Scientist: The target is a bacterial glyoxalase/bleomycin resistance/extradiol dioxygenase family protein: MIAVTHYSAVPEVGVQTMPRNPPEGMPRITSCAYYSDPDAAITWLKQAYGFEERLKLADDAGKTIHAELSYKDGLIMVGPSCSEEKKTSPATLDGQFTQGMYIYVDDVDGHCEKTRSAGGEIVMEPVDMFWGDRVYRTLDPEGHLWVFSTHKHDVPMDQM

The starting antibody Fv, numbered sequentially along each chain, is: VH: EVQLLESGGGLVQPGGSLRLSCAASGFNFKLHIMSWVRQAPGKGLEWVSAIGRKGSSTYYADSVKGRFTISRDNSKNTLYLQMNSLRAEDTAVYYCARLPWIPGYENGLWGRGTLVTVSS VL: QSVLTQPPSVSAAPGQKVTISCSGSSSNIGSEYVSWYQQLPGTAPKLLIYDNMLRASGIPDRFSGSKSGTSATLGITGLQTGDEADYYCGTKDSSLDAYVFGGGTKLTVL

Co-folded model of the target and the binder:
């Protein structure tokens, strides 16, 4: 179930009373990362990567069934893995990935050190890439691949 | 400190068996694909085997298929190599390694090796 | 016989430059990513270059890597006596479902 926001702007006179699409604060495209333990993952992602919790829904037992984490103008969804729905955490895979997140941060070197201090597994130290980004790569505790970058230079496409 | 420490090497007769261990520390062992690499005296590097993060997928060089078995125990941060039906040609220093099996990872962590000598 | 072919040795004077080649096929260098390793005498190998051309952490910029077609090259400039070592290229081979190394190149700094 998608979270229902209580905050809606009333349309101007003469306009049909349609809810905003997308809801205020939601991007047009959003990824979802699945975790075996989404509660532990949310806590860790906030601490390590500096994400903020926008929304969290729990079932009757208090277990998270849906969460939304923001970073600046970006947002991702976090949910529980479920074998019946074929939603899998990398913790259950033998080295395969189906996606990696590419996130721009203001200071990639400082962000990497914060991630390292939180126990994140740095798999590529910050390095300048030929396309003008300074990039590091890291795995979270369940093995999701996260790529953090700061844009340093514009590189013309014909020089790549 | 990130470390890999091999043990279990020694002198063994042809046809014998030996089990190597590699203790990992300083990194999240369960998140990494692991390999064994060997180097015969005065020779180059030869990849021996690799194992996936959970231990479900295993890979072997043709020279050791059917004789060697790679395994891991993620609760102990330990990689293993069971070597059976040993031959003189298996004499080498055996390294535990994190090799760049996945593109884009700065892998290339090596242990200091353990010597296996197969001789009468 | 190594799947990847390297010259057995190269030599140059201190301060000079040298290149070490690694020749493979479409199932390895042609379609996979190349790494380079340095092995100083009596020690374990150390990563120099990964992903064809990225330097490992702590490796000075006088070391460089490149790849073209089914060949890869390690370049070393400003040679120092401490660079005397064996150098290996390595990569996955998709047809063998294995990792492969070159035969190694012994660098002598005279």
């Amino acid at each position: 179930m998608i979270a229902v926001t209580h905050y809606s702007a009333v349309p101007e006179v003469g306009v049909q009373t349609m809810p905003r699409n997308p809801p205020e604060g939601m991007p047009r495209i959003t990824s979802c990362a699945y975790y075996s333990d989404p509660d532990a993952a949310i806590t860790w992602l906030k601490q390590a990567y500096g994400f903020e919790e926008r929304l969290k829904l729990a079932d009757d037992a208090g277990k998270t069934i849906h969460a939304e984490l923001s970073y600046k103008d970006g947002l991702i969804m976090v949910g529980p893995s479920c074998s019946e729905e074929k939603k899998t955490s990398p913790a259950t895979l033998d080295g395969q990935f189906t996606q990696g997140m590419y996130i721009y941060v203001d200071d990639v070197d400082g962000h990497c050190e914060k991630t390292r201090s939180a126990g994140g597994e740095i798999v590529m130290e910050p390095v300048d890439m030929f396309w003008g980004d300074r990039v590091y790569r890291t795995l979270d505790p369940e093995g999701h691949l996260w790529v953090f970058s700061t844009h340093k230079h514009d590189v013309p496409m014909d020089q790549m | 400190e990130v470390q890999l420490l091999e043990s279990g090497g020694g002198l063994v007769q042809p046809g014998g068996s030996l089990r190597l261990s590699c203790a990992a520390s300083g990194f999240n062992f369960k998140l990494h694909i692991m390999s064994w690499v060997r180097q015969a005296p005065g020779k180059g590097l030869e990849w021996v085997s690799a194992i996936g993060r959970k231990g479900s997928s295993t890979y072997y060089a043709d020279s050791v298929k059917g004789r060697f078995t790679i395994s891991r125990d993620n609760s102990k941060n330990t990689l293993y190599l069971q070597m059976n039906s040993l031959r003189a040609e298996d004499t080498a220093v055996y390294y535990c390694a994190r090799l760049p099996w996945i593109p884009g990872y700065e892998n290339g962590l090596w242990g200091r090796g353990t010597l296996v000598t197969v001789s009468s | 016989q190594s799947v990847l072919t390297q010259p057995p040795s190269v030599s140059a004077a201190p301060g000079q430059k040298v290149t070490i080649s690694c020749s493979g096929s479409s199932s390895n260098i042609g379609s996979e990513y190349v790494s380079w390793y340095q092995q100083l005498p009596g020690t374990a190998p150390k990563l120099l270059i990964y992903d064809n051309m990225l330097r490992a952490s702590g490796i000075p910029d006088r070391f460089s890597g490149s790849k073209s077609g089914t060949s890869a090259t390690l370049g070393i400039t400003g040679l120092q006596t401490g660079d005397e070592a064996d150098y290996y290229c390595g990569t996955k081979d998709s047809s063998l479902d294995a990792y492969v190394f070159g035969g190694g190149t012994k660098l002598t700094v005279l």

Colleague: All structures and binding outcomes here are computed, and none are measured.

Scientist: What comes of asparagine in place of VH Lys54 in CDR-H2, with phenylalanine in place of VH Tyr105 in CDR-H3?

Colleague: The pair is predicted to boost binding, making this variant the incumbent, the design to beat. VH Asn54 keeps lysine's hydrogen bonds to the target's Thr92 and Asp94, but packs against Asp94 instead of Thr92. VH Phe105 retains tyrosine's contacts with the target's Phe97, Val123 and Leu139 and adds Leu145. That greasy patch may prefer a ring without a hydroxyl, though either swap could be responsible.

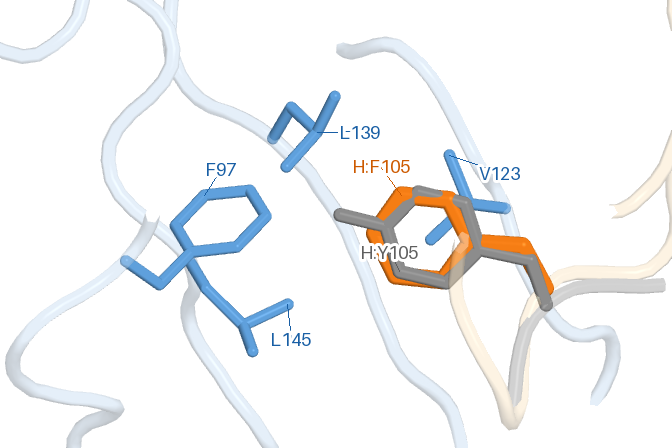
Phenylalanine in place of VH Tyr105 by the target's Phe97, Val123, Leu139 and Leu145, with the old side chain gray, the new orange and the target blue. Each close-up shows one of several predicted models, with close polar atoms joined by dashes; a bond that most other predictions lack is treated as absent in the text.

Scientist: And threonine in place of VH Ser56, with proline in place of VH Ser57, both in CDR-H2?

Colleague: They are predicted to diminish binding. Both serines hydrogen-bond to the target's loop residue Asp94, whereas threonine only grazes it and proline merely rests against it. Proline has no backbone NH to donate, which probably matters beside a carboxylate. VH Asn54 also loses its hold on Asp94.

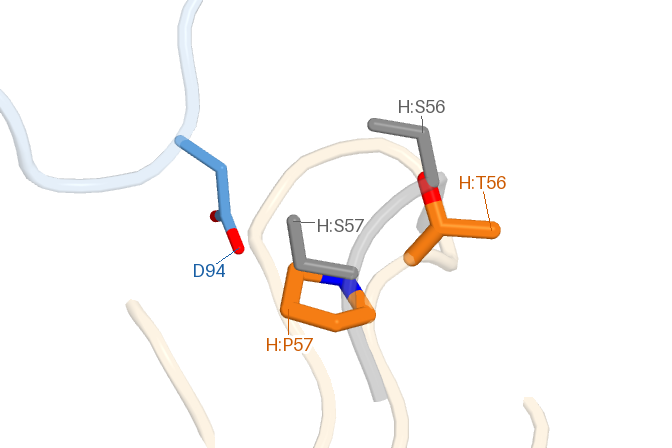
Threonine and proline in place of VH Ser56 and Ser57, near the target's Asp94.

Scientist: Suppose we put asparagine in place of VH Ser57 and tyrosine in place of VH Phe105?

Colleague: That is predicted to diminish binding. Serine bonds to the target's Asp94 through both backbone and side chain, while asparagine keeps only the side-chain bond. Tyrosine touches the same four target residues as phenylalanine, so any cost of its hydroxyl is not evident from the contacts.

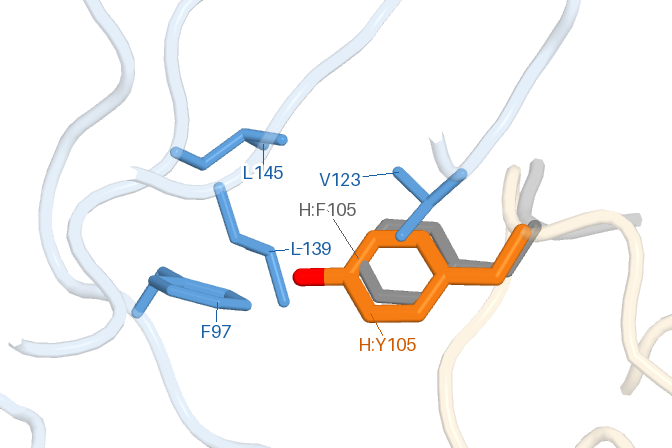
Tyrosine in place of VH Phe105, beside the target's Phe97, Val123, Leu139 and Leu145.

Scientist: How about leucine in place of VH Gly52 and asparagine in place of VH Arg53, in CDR-H2?

Colleague: Predicted binding stays about level, so the incumbent stands. Leucine packs against the target's Asp94, which glycine hardly reaches. VH Asn53 lies against Asp94 and Gly95 but gives up arginine's hydrogen bonds to the target's Pro90 and Asp94. VH Asn54 gains a bond to the target's Ala91 backbone, while VH Ser57 loses one to Asp94. Gains and losses may cancel.

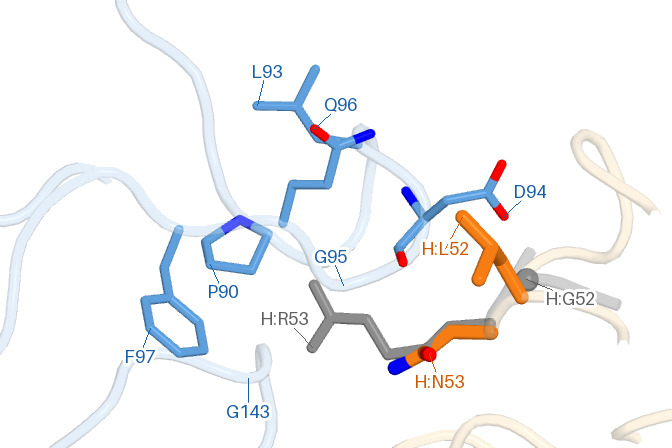
Leucine and asparagine in place of VH Gly52 and Arg53, near the target's Pro90, Asp94 and Gly95.

Scientist: What about histidine in place of VH Gly52, with glutamine in place of VH Gly104 in CDR-H3?

Colleague: This variant is predicted to diminish binding. Histidine packs on the target's Asp94 and bonds to its backbone, but VH Arg53 and Asn54 lose their backbone bonds to that residue, perhaps because the ring displaces the loop. Glutamine trades glycine's backbone bond to the target's Arg137 for simple packing.

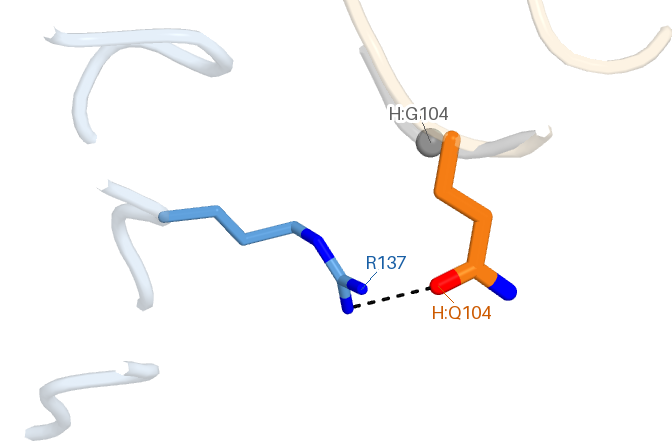
Glutamine in place of VH Gly104, next to the target's Arg137.

Scientist: And isoleucine in place of VH Asn28 in CDR-H1, with proline in place of VH Arg53?

Colleague: Together they are predicted to boost binding, and both pass into the new incumbent. Isoleucine keeps the backbone bond to Glu121, on a target strand, and adds packing against it. Proline sheds arginine's hydrogen bonds and sits against the target's Asp94 and Gly95, while VH Asn54 picks up the target's Ala91 backbone. Proline may stiffen CDR-H2 in a useful shape, but its share of the gain is unknown.

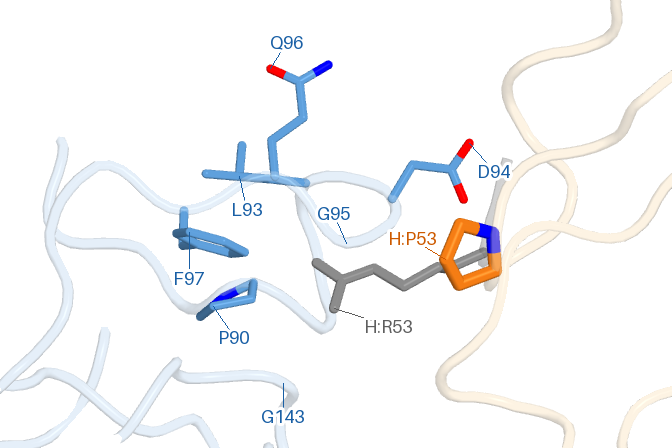
Proline in place of VH Arg53, near the target's Pro90, Asp94 and Gly95.

Scientist: What happens with asparagine in place of VH Ile28 and tyrosine in place of VH Gly104?

Colleague: Predicted binding is essentially unchanged, and neither swap is kept. Asparagine preserves isoleucine's contacts with the target's Glu121 and adds a side-chain hydrogen bond. Tyrosine loses glycine's bond to the target's Arg137 but spreads over Met124, Met129 and Arg137. Its broader packing may offset the missing bond.

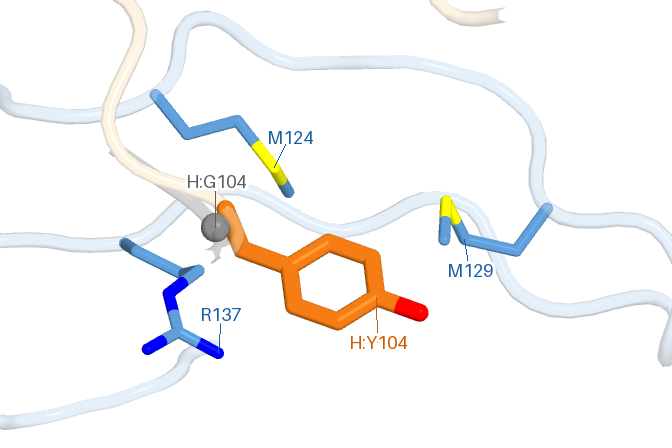
Tyrosine in place of VH Gly104, with the target's Met124, Met129 and Arg137.

Scientist: How does arginine in place of VH Lys30 in CDR-H1 fare, with glycine in place of VH Pro103 in CDR-H3?

Colleague: The prediction is a boost to binding, so this becomes the incumbent. Lysine only brushes the target's Pro141, whereas arginine hydrogen-bonds to its backbone, a job suited to the long guanidinium-tipped side chain. VH Pro103 scarcely meets the target's Arg137 and glycine has no lasting contact, so any contribution there may come from loop flexibility.

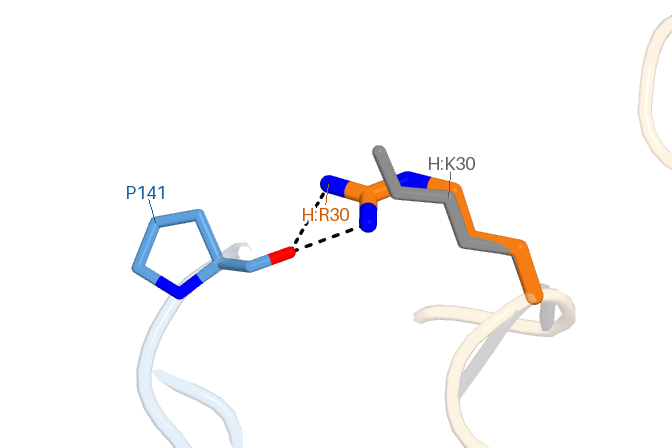
Arginine in place of VH Lys30, beside the target's Pro141.

Scientist: And glutamine in place of VH Gly52, with aspartate in place of VH Ser57?

Colleague: These are predicted to diminish binding sharply. No reliable bound arrangement emerges, so the new contacts are unknown. Aspartate would put a negative charge where serine bonds twice to the target's Asp94, and glutamine would add bulk nearby. Repulsion and crowding are both plausible.

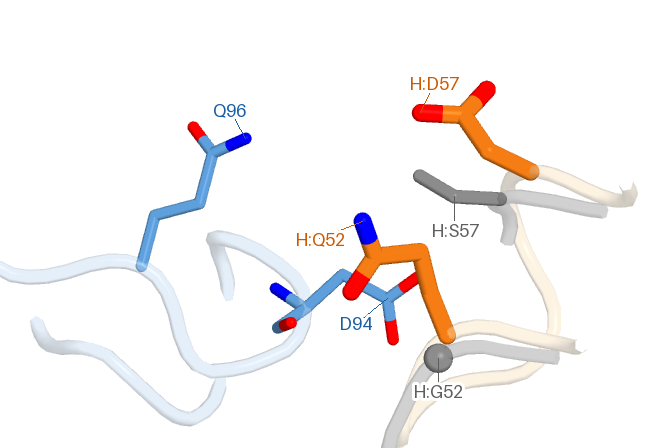
Glutamine and aspartate in place of VH Gly52 and Ser57, overlaid on the incumbent's pose near the target's Asp94 and Gln96.

Scientist: What of alanine in place of VH Leu31 in CDR-H1, with threonine in place of VH Gly52?

Colleague: A large drop in binding is predicted. Leucine packs against the target's Glu121 and Leu139, while little alanine only skims Gly95 and Leu139. Threonine forms a hydrogen bond to the target's Asp94, but VH Gly55 and Ser57 lose theirs. One new bond seems poor compensation for a disrupted network and lost packing.

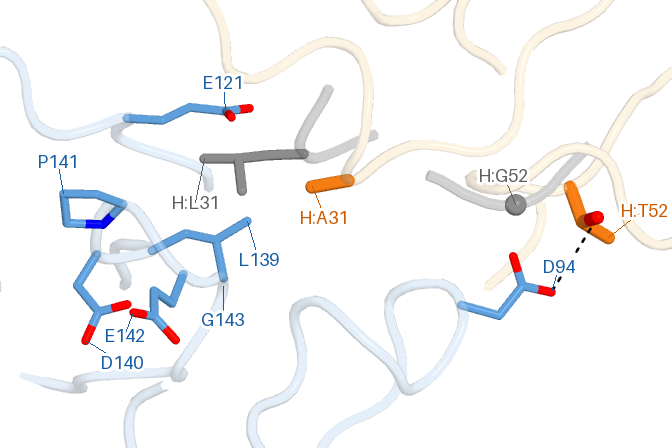
Alanine and threonine in place of VH Leu31 and Gly52, near the target's Asp94, Glu121 and Leu139.

Scientist: Then asparagine in place of VH Arg30, with leucine in place of VH Glu106 in CDR-H3?

Colleague: That is predicted to diminish binding greatly. Asparagine, probably too short, loses arginine's bond to the target's Pro141. Leucine keeps glutamate's backbone-to-backbone bond with the target's Val123 and adds packing there, but VH Phe105 loses touch with the target's Leu145. These changes don't fully explain so large a fall.

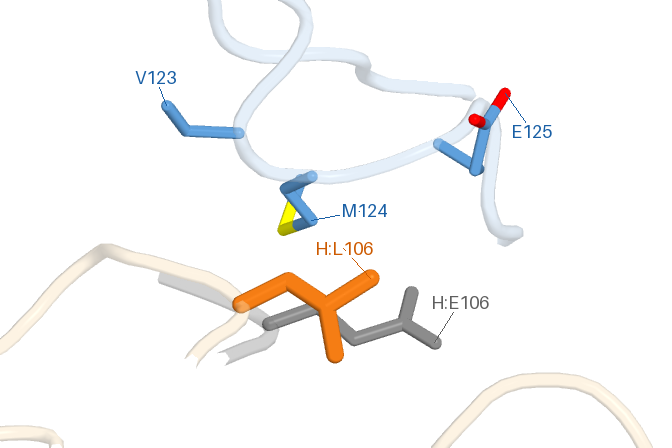
Leucine in place of VH Glu106, by the target's Val123, Met124 and Glu125.

Scientist: What about leucine in place of VH Phe27 in CDR-H1, with histidine in place of VH Arg98 in CDR-H3?

Colleague: The swaps are predicted to diminish binding. Arginine forms a salt bridge with the target's Glu121, whereas histidine, shorter and mostly uncharged, makes no stable contact. Either residue at VH position 27 only grazes Glu121, so the missing bridge is the likelier cause.

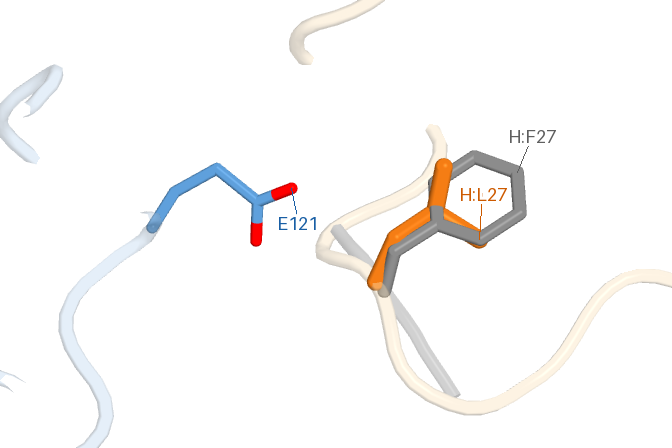
Leucine in place of VH Phe27, near the target's Glu121.

Scientist: And histidine in place of VH Phe27, with asparagine in place of VH Phe105?

Colleague: Here too the change is predicted to diminish binding. Histidine stays at the fringe of the target's Glu121. Small, polar asparagine abandons phenylalanine's packing on the hydrophobic patch and hardly reaches the target's Val123. VL Met53 picks up the target's Phe130, apparently not enough to compensate.

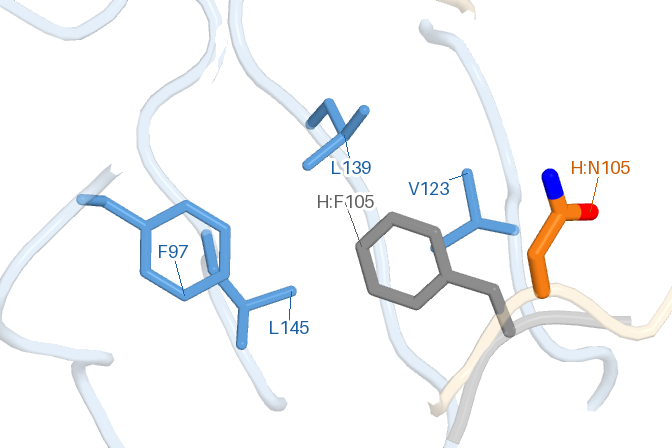
Asparagine in place of VH Phe105, with the target's Phe97, Val123, Leu139 and Leu145.

Scientist: Suppose phenylalanine goes in place of VH Leu31, and glutamate in place of VH Ser57?

Colleague: Weaker binding is predicted. Phenylalanine keeps leucine's contacts and adds the target's Gly143. Glutamate, however, loses both of serine's bonds to the target's Asp94, and VH Gly55 and Ser56 let go too, although VH Asn54 gains a bond there. Like charges repelling would fit that pattern.

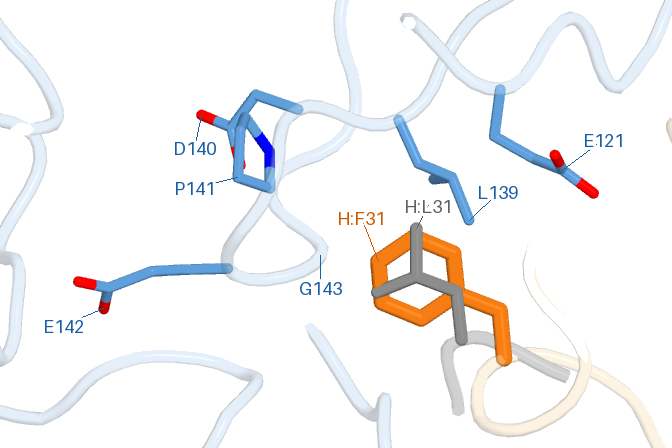
Phenylalanine in place of VH Leu31, near the target's Glu121, Leu139 and Gly143.

Scientist: How about tryptophan in place of VH Glu106, and tryptophan in place of VL Leu54 in CDR-L2?

Colleague: They are predicted to diminish binding severely, leaving no dependable pose. In the incumbent, VH Glu106 pairs with the target's Val123 backbone and VL Leu54 packs against the target's Val127. Two bulky indoles may not fit along this edge, but there are no new contacts to confirm it.

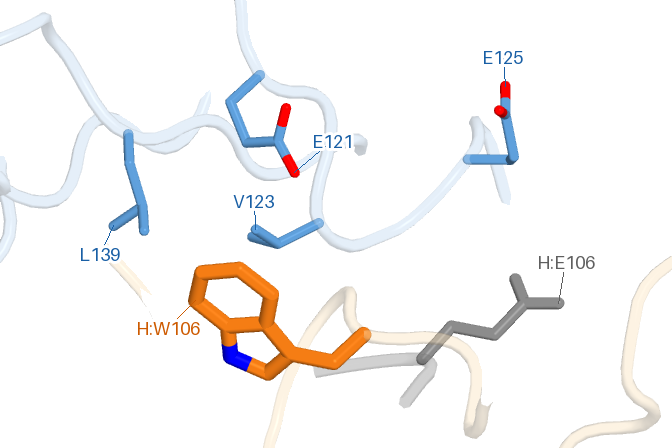
Tryptophan in place of VH Glu106, overlaid on the incumbent's pose near the target's Val123 and Glu125.

Scientist: And arginine in place of VH Leu31, with histidine in place of VL Asp51 in CDR-L2?

Colleague: Predicted binding falls steeply, again without a trustworthy pose. Arginine would bring charge where leucine packs on the target's Leu139 and Glu121. VL Asp51 only brushes the target's Arg137, though histidine could remove a longer-range attraction. Neither swap can be singled out.

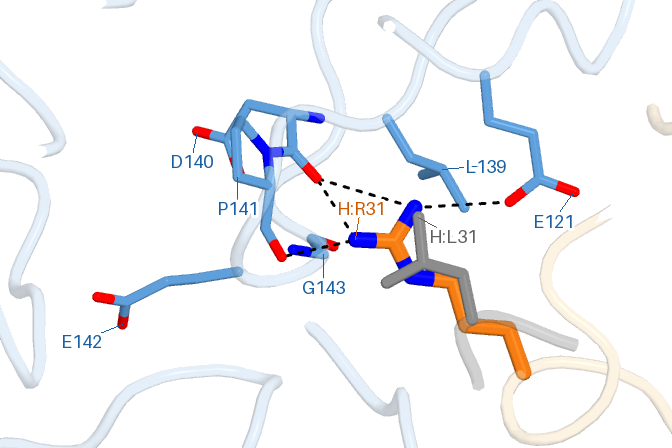
Arginine in place of VH Leu31, near the target's Glu121 and Leu139.

Scientist: What about tyrosine in place of VH Glu106, with phenylalanine in place of VL Tyr50 in the framework?

Colleague: This pair is predicted to diminish binding. VH Tyr106 keeps the backbone bond to the target's Val123 and adds packing on Val123, Met124 and Glu125. VL Phe50 rests on Met124 just as tyrosine does. The contacts don't account for the decline.

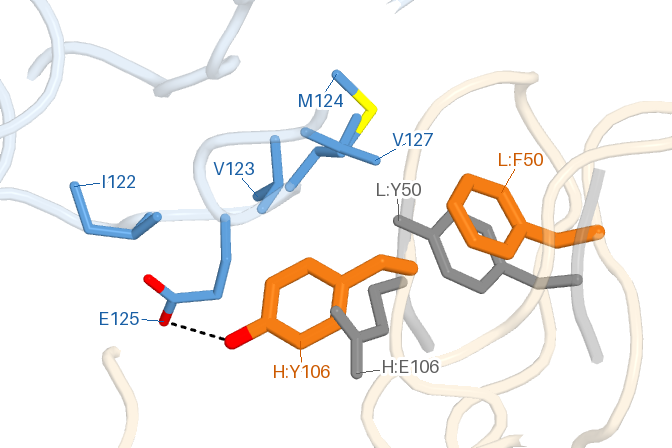
Tyrosine in place of VH Glu106 and phenylalanine in place of VL Tyr50, by the target's Val123, Met124 and Glu125.

Scientist: Which design comes out best overall?

Colleague: The incumbent carrying VH Ile28, Arg30, Pro53, Asn54, Gly103 and Phe105, with VL unchanged. Its swaps are predicted to boost binding greatly over the start, with moderate confidence in the modelled interface. Its sequence is: VH: EVQLLESGGGLVQPGGSLRLSCAASGFIFRLHIMSWVRQAPGKGLEWVSAIGPNGSSTYYADSVKGRFTISRDNSKNTLYLQMNSLRAEDTAVYYCARLPWIGGFENGLWGRGTLVTVSS VL: QSVLTQPPSVSAAPGQKVTISCSGSSSNIGSEYVSWYQQLPGTAPKLLIYDNMLRASGIPDRFSGSKSGTSATLGITGLQTGDEADYYCGTKDSSLDAYVFGGGTKLTVL

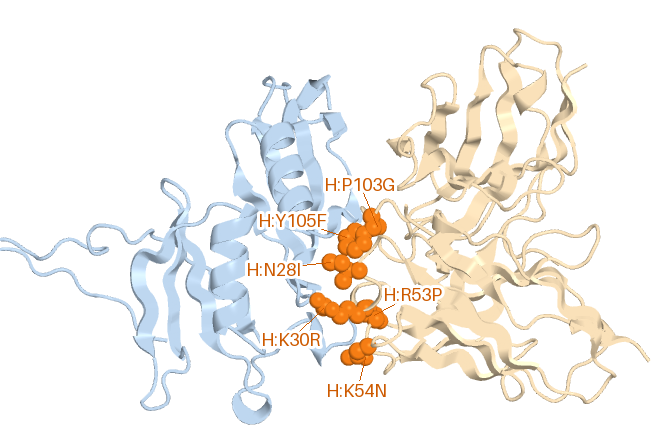
The whole final complex, with the target pale blue, the binder pale orange and side chains that differ from the start as orange spheres.

Scientist: So what does this target want from a binder?

Colleague: The predictions favor three anchors. The target's Asp94 takes hydrogen bonds from the small, neutral VH Asn54, Gly55, Ser56 and Ser57, with Pro53 packed alongside. The target's Glu121 takes a salt bridge from VH Arg98, hydrogen bonds from VH His32 and the Ile28 backbone, and packing from VH Leu31. The hydrophobic patch around the target's Val123 and Leu139 suits an aromatic ring at VH position 105, with phenylalanine in the best design.

Around these, VH Arg30 reaches the target's Pro141, the VH Gly104 and Glu106 backbones bond to the target's Arg137 and Val123, and VL Tyr50 and Leu54 cover the target's Met124 and Val127.

Because the swaps come in pairs, individual blame is uncertain. Still, the predictions argue against replacing VH Ser57, especially with an acid, and against polar side chains at VH 52, tiny or charged ones at VH 31, bulky hydrophobic ones at VH 106, and losing VH Arg98 or the ring at VH 105.